The target is a four helix bundle protein from unclassified Bacteroidota, possibly a single domain of it.

Target sequence: MSELRPRTKRFAVAIFRFCDALPEGPSVRVIRRQLMRSASSIGANYRAACHARSRAEFLSKMSVAEEEADETEYWLELLDELDHAPEVPLSKLRDEAHQITSMIIASIKTARKEQ

Starting minibinder sequence: MSEEEKRLLRKAKLYARIYRRVIKRGDNNAEEYAILLVFALKFYAKLKRRLGKGSPASEFFAEFLRELREVLRRRNGESPYFKKADEYYKEVMR

Modelled complex:
């Protein structure tokens, strides 16, 4: 079974390697820094949710993870629109970001229904 | 409202939330904030081109851009980076 905990970690590593290969420039520098922060924050907040001591704490950490995933998708979309990155690695990362976002949303919905 | 307009309105709302979070974190310098304002302005230019200035998505994002510009002016108004981005803002928002 695929676990979000290791999957979000692998995703962050993939983002960091992708960012290391981006060209130089002020716009790319801004996007790179923001993308690296948001992508790594997804897994950090998911891990915190896994250790939550209440349903409210779980939902709080998962909501932050969702926000960071949304932001990650935005920065990747912006790179695509600015034509600053190779198409194939970028499309794979965008797909993974979307899948992770979907899994987080589903987990939140499940947790809310158990009330 | 057309499907394209609905989609772009949802994007405009999402982008506004993202930028508000970025500003709240406060982890960018004056040059970086100026670049982010330019990114937001380019999206607005796209909205106007695709939907027209009076569309709900364009009006929503124009209001957001006025808010964004004012926050950045208060933080970095003396910065040459902000001043240059503000020239573009005035042109785009005309």
């Amino acid at each position: 079974m695929s676990e979000l905990r290791p999957r979000t970690k692998r995703f962050a590593v993939a983002i960091f390697r992708f960012c290391d290969a981006l060209p130089e420039g002020p716009s790319v520098r801004v996007i790179r820094r923001q993308l690296m922060r948001s992508a790594s924050s997804i897994g950090a907040n998911y891990r915190a949710a896994c250790h939550a001591r209440s349903r409210a704490e779980f939902l709080s950490k998962m909501s932050v993870a969702e926000e960071e995933a949304d932001e990650t998708e935005y920065w990747l979309e912006l790179l695509d629109e600015l034509d600053h990155a190779p198409e194939v690695p970028l499309s794979k990362l965008r797909d993974e970001a979307h899948q992770i976002t979907s899994m987080i949303i589903a987990s939140i919905k499940t947790a809310r229904k158990e009330q | 409202m057309s499907e394209e307009e609905k989609r772009l309105l949802r994007k405009a709302k999402l982008y506004a939330r993202i930028y508000r979070r970025v500003i709240k974190r406060g982890d960018n310098n004056a040059e970086e904030y100026a670049i982010l304002l330019v990114f937001a302005l380019k999206f607005y230019a796209k909205l106007k081109r695709r939907l027209g200035k009076g569309s709900p998505a364009s009006e929503f994002f124009a209001e957001f851009l006025r808010e964004l510009r004012e926050v950045l002016r208060r933080r970095n108004g003396e910065s040459p980076y902000f001043k240059k981005a503000d020239e573009y803002y005035k042109e785009v928002m005309r």

All structures and binding effects described here were predicted by computation, and none was measured in a laboratory.

## Step 1: F39L

The substitution F39L, in the binder's second helix, left the modelled interface essentially unchanged. Phenylalanine had rested against a hydrophobic patch formed by target I31, L78 and L82, whereas the smaller leucine reached only I31. Elsewhere, binder K46 gained a salt bridge to target E81, which may have offset the lost packing. The starting sequence remained the working design.

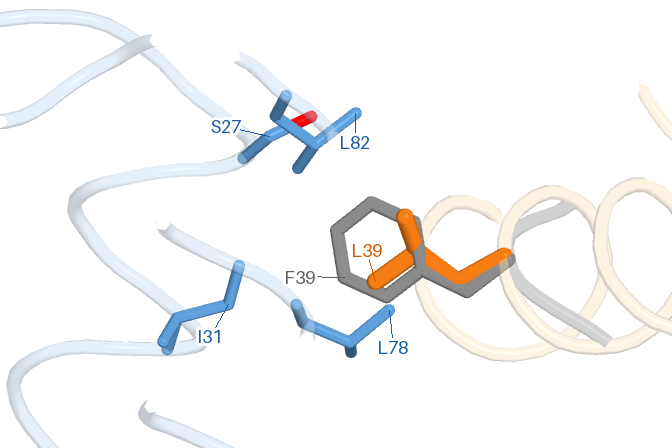
F39L near target S27, I31, L78 and L82, with the old side chain in gray, the new one in orange and target residues in blue. Dashes in these pictures mark polar contacts in a single prediction; the text counts only contacts that most of the models share.

## Step 2: N29S

N29S had a neutral predicted effect. This position lay in the loop between the binder's first two helices, and neither asparagine nor serine made a lasting contact with the target. The substitution was not kept.

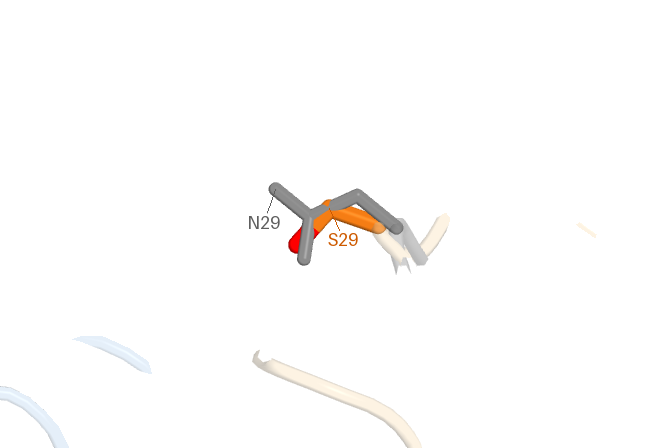
N29S, with no target residue close enough to be drawn.

## Step 3: I35A

With I35A, in the binder's second helix, the modelled interaction got weaker. Isoleucine had packed against target P26 and S27, while alanine only grazed S27. A lone methyl group was probably too short to cover this surface and bury the nonpolar proline ring. I35 stayed.

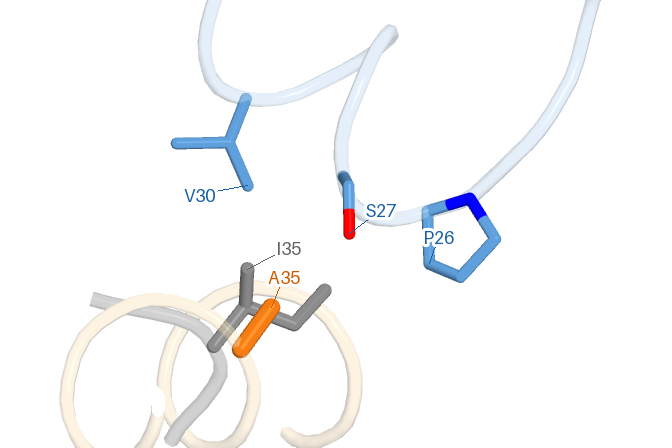
I35A beside target P26, S27 and V30.

## Step 4: E32D

Shortening the acidic side chain with E32D, also in the second helix, made no appreciable difference to the modelled interface. Glutamate had lain against target V30 and formed a salt bridge with target R33. Aspartate kept the V30 contact and paired with target R29 instead. With an arginine available to either length of side chain, one charge pair apparently stood in for the other. The working design kept E32.

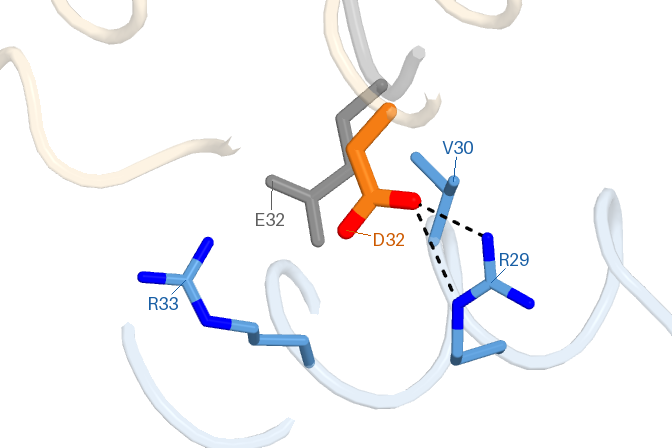
E32D among target R29, V30 and R33.

## Step 5: Y19A

The predicted effect of Y19A, in the binder's first helix, was strongly negative. Tyrosine had both packed against target Y74 and hydrogen bonded to it, and alanine had no stable contact with the target at all.

Other contacts appeared: binder L14 met target Y74, and binder R17 and K46 formed salt bridges with target D70 and E81, respectively. They did not make up the loss, which suggested that position 19 needed a side chain long enough to engage Y74 directly. Y19 was retained.

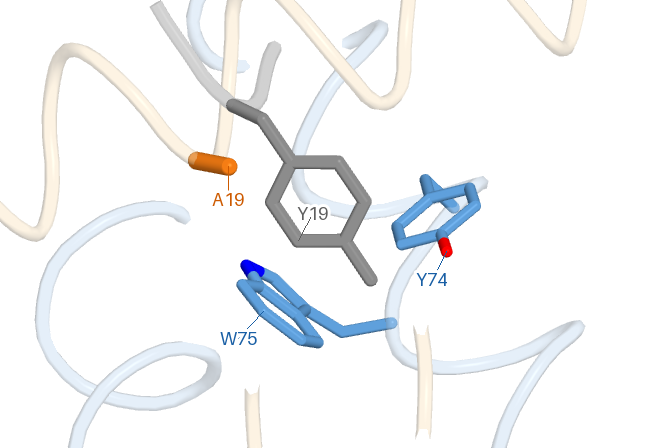
Y19A next to target Y74 and W75.

## Step 6: K11F

The modelled interface deteriorated with K11F, earlier in the same helix. Lysine had formed a salt bridge with target E77, but phenylalanine found no consistent partner. An uncharged ring was probably a poor match for this acidic part of the target, and a new salt bridge from binder R21 to target E68 did not compensate. The substitution was dropped.

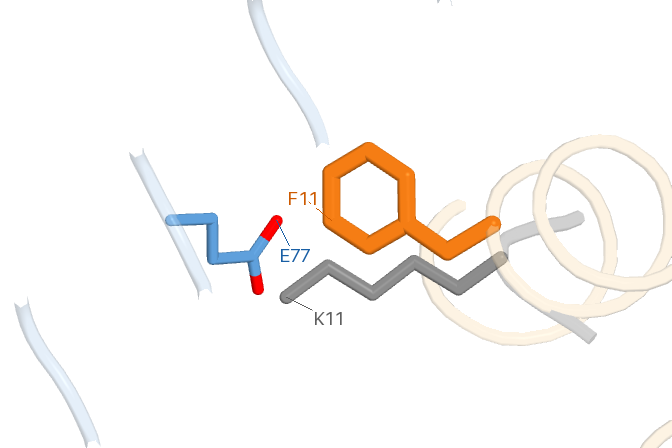
K11F and target E77.

## Step 7: N76Y

N76Y, in the binder's third helix, had a positive predicted effect. Neither the asparagine nor the tyrosine was in sustained contact with the target, so the contacts did not explain the gain. An indirect influence on the binder's fold was possible but not demonstrated. The N76Y variant became the working design.

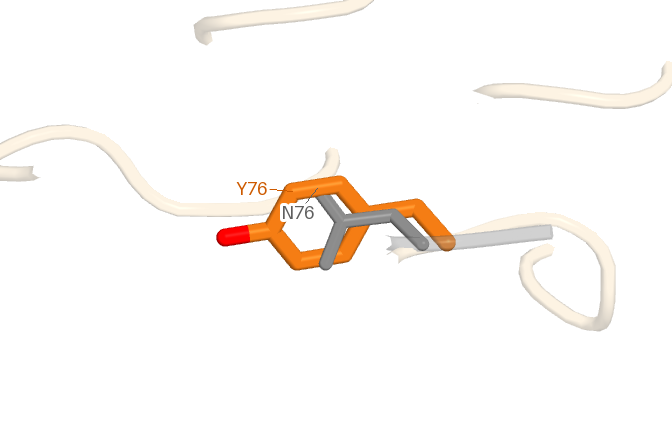
N76Y, with no target residue within drawing range.

## Step 8: L14S

When L14S was added in the binder's first helix, the modelled interaction got stronger. Leucine had pressed against target D70, placing a nonpolar side chain beside a charged carboxylate. Serine formed a hydrogen bond with that same residue. The gain plausibly came from giving the aspartate a well-placed hydrogen bond donor. The working design now carried both L14S and N76Y.

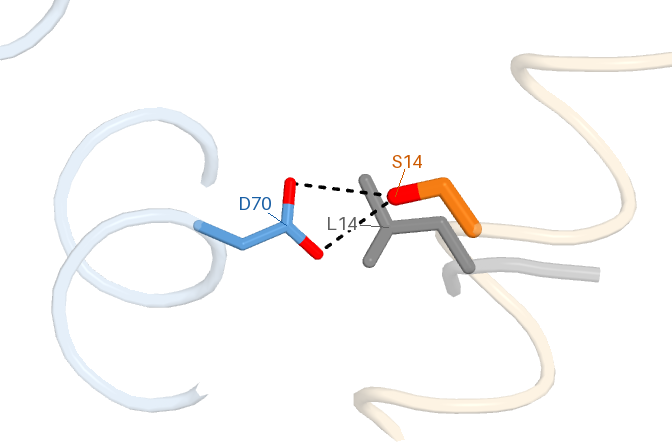
L14S beside target D70.

## Step 9: R21N

R21N left the modelled interaction about as strong as before. In the working design, this arginine of the first helix lay along target E67, hydrogen bonded to its backbone and formed a salt bridge with target E71. The shorter, neutral asparagine held none of these contacts.

Its neighbours on the binder may have covered for it: R17 now packed against target E67 and paired with target D70, while I18 picked up target W75. With no net gain, R21 stayed.

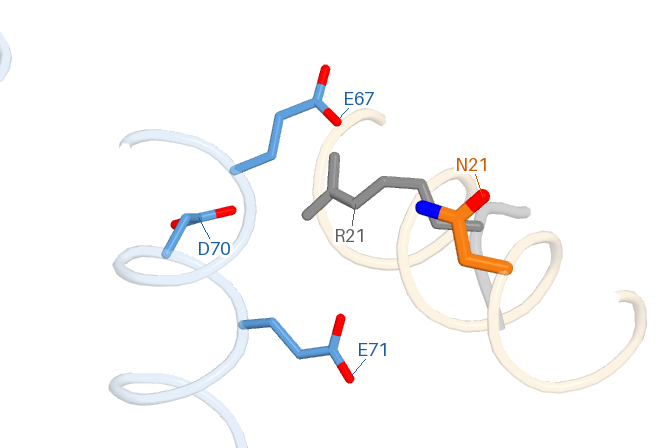
R21N near target E67, D70 and E71.

## Step 10: S14R

For S14R, the predicted effect was neutral relative to the serine-bearing working design. In place of serine's hydrogen bond to target D70, arginine packed against D70, hydrogen bonded to its backbone and formed salt bridges with both D70 and target E77.

Both residues could thus donate a hydrogen bond here, but the richer set of contacts brought no advantage. The cost of ordering and desolvating a long, charged side chain may have cancelled the benefit. S14 was kept.

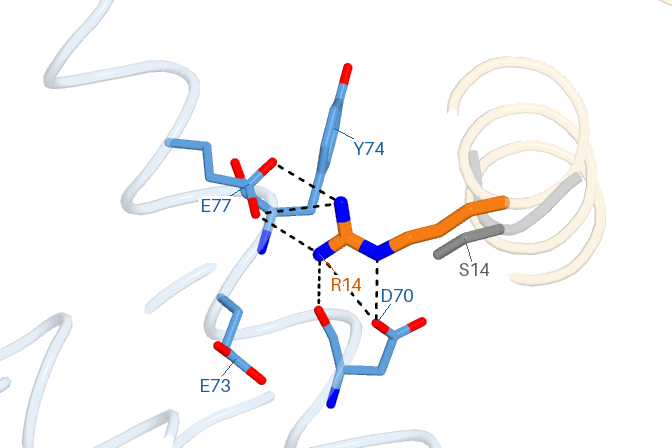
S14R with target D70, E73, Y74 and E77.

## Step 11: Y15W

Y15W, at the next position of the first helix, made the modelled interface deteriorate. Tyrosine had packed against target Y74 and hydrogen bonded to target E77. Tryptophan kept the Y74 contact and reached target L78, but lost the bond to E77.

Nearby, the hydrogen bond from binder S14 to target D70 and the salt bridge from binder R21 to target E71 also disappeared, although binder R17 gained a salt bridge to D70. The bulkier ring may have shifted the helix, trading well-placed polar contacts for extra packing. Y15 remained.

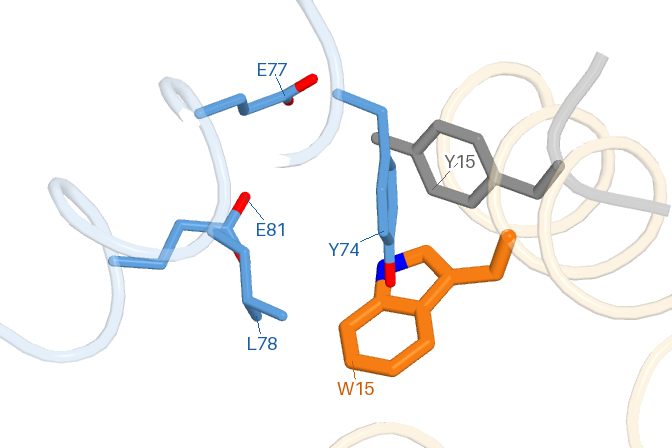
Y15W against target Y74, E77, L78 and E81.

## Step 12: N28M

The loop substitution N28M had a negative predicted effect. In the working design, asparagine hydrogen bonded to target R33 and Q34. Methionine instead leaned on target V30 and Q34, with no hydrogen bonds. The amide, which can both donate and accept, seemed to suit these polar residues better than a nonpolar chain did. The substitution was discarded.

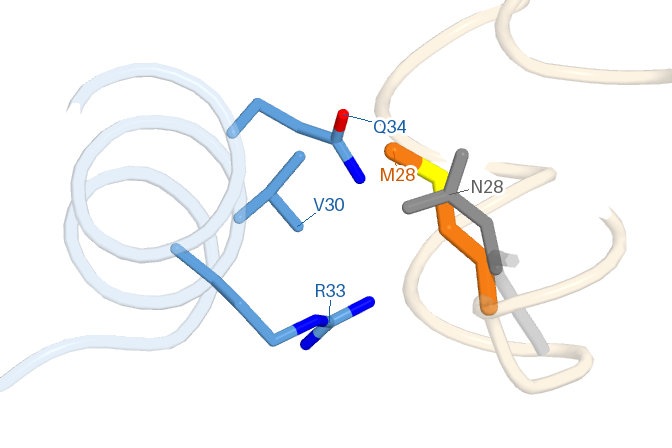
N28M near target V30, R33 and Q34.

## Step 13: K24R

The modelled interface held steady under K24R, near the end of the binder's first helix. The positive charge was preserved, and neither side chain made a persistent contact with the target. The working design kept K24.

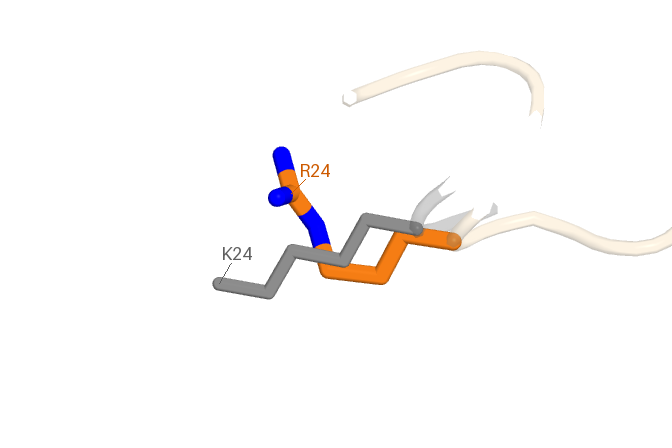
K24R, with no target residue near enough to appear.

## Step 14: S14T

The modelled interaction became weaker with S14T. Threonine also carries a hydroxyl, yet it only brushed target D70, where serine had made a hydrogen bond. Its extra methyl group restricts the orientations available in a helix and may have turned the hydroxyl away.

Across the variants at position 14, serine and arginine hydrogen bonded to D70 and fared better, while leucine and threonine did not. Polarity alone was apparently not enough. S14 stayed in place.

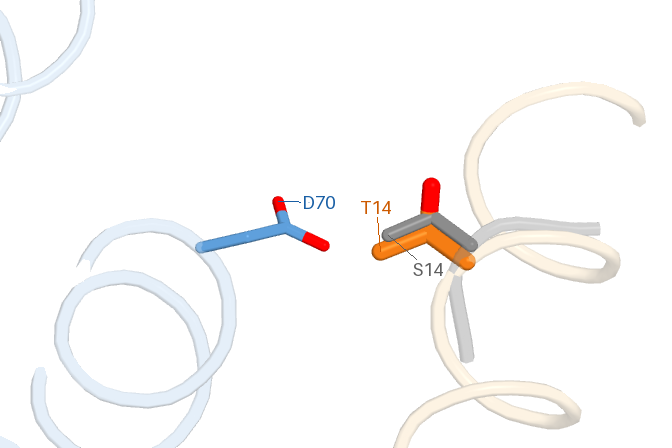
S14T next to target D70.

## Step 15: Y19R

Y19R produced no clear change in the modelled interaction. Like tyrosine, arginine packed against target Y74 and hydrogen bonded to it, as its long chain and flat, polar tip allow. Set beside the large loss with alanine, this suggested that the position needed reach and contact with Y74 rather than an aromatic ring as such. The working design kept Y19.

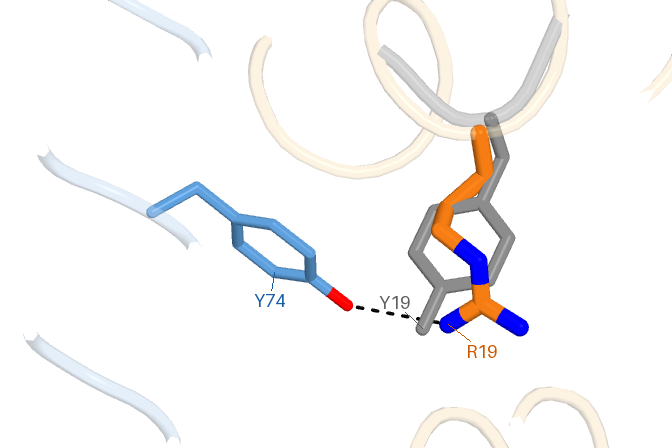
Y19R alongside target Y74.

## Step 16: E31A

The predicted effect of E31A, in the binder's second helix, was negligible. Glutamate had formed a salt bridge with target R29, and alanine made no regular contact with the target. The charge pair evidently contributed little, perhaps because water competed well for both partners. The substitution was not carried forward.

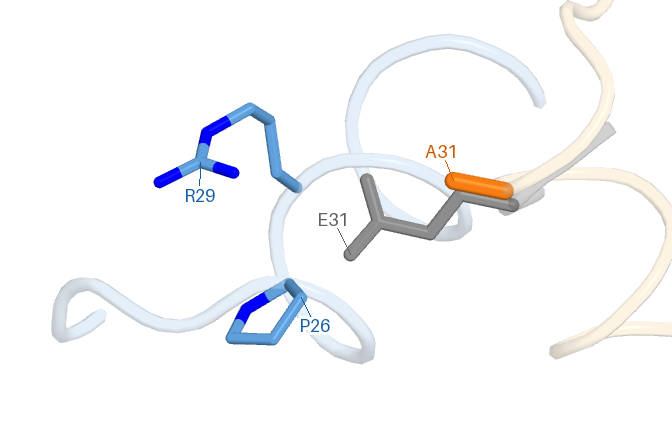
E31A near target P26 and R29.

## The final design

The best design overall was the one reached in step 8, carrying L14S and N76Y. Its modelled interface was greatly improved over that of the starting design and was predicted with confidence.

Final minibinder sequence: MSEEEKRLLRKAKSYARIYRRVIKRGDNNAEEYAILLVFALKFYAKLKRRLGKGSPASEFFAEFLRELREVLRRRYGESPYFKKADEYYKEVMR

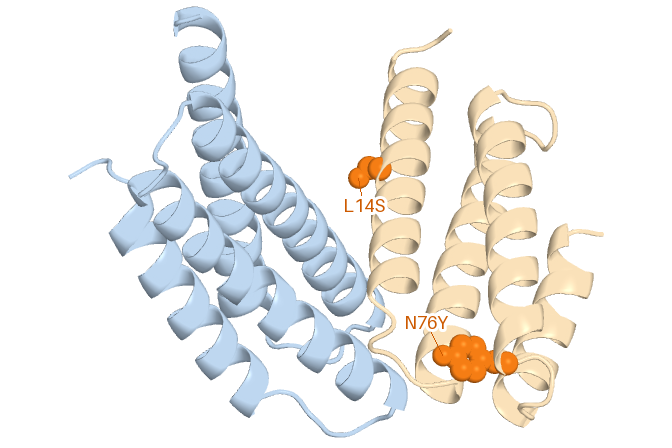
The whole final complex, with the target in pale blue, the binder in pale orange and the side chains that differ from the start as orange spheres.

## What the predictions favored

Along the binder's first helix, the predictions favored side chains that combined packing with hydrogen bonding around target Y74. Position 19 needed a long residue that did both, with tyrosine and arginine about equal. Position 15 preferred tyrosine, which also bonded to target E77, and position 14 preferred serine or arginine, able to hydrogen bond to target D70. Lysine was favored over phenylalanine at position 11, although its salt bridge to E77 was not among the final contacts. Binder I18, V22 and R25 also met the target but were never varied.

In the loop, the predictions favored asparagine at position 28, bonding to target R33 and Q34. In the second helix, they favored a substantial hydrophobic residue at position 35, covering target P26, S27 and V30. Phenylalanine or leucine served at position 39 near target I31, and either acidic residue at position 32. The salt bridges from binder R21 and E31 were individually dispensable, and tyrosine at position 76 helped for reasons the contacts did not reveal.

The choices predicted to weaken binding were alanine at binder positions 19 or 35, nonpolar replacements for the polar residues at 11 or 28, tryptophan at 15, and leucine or threonine at 14.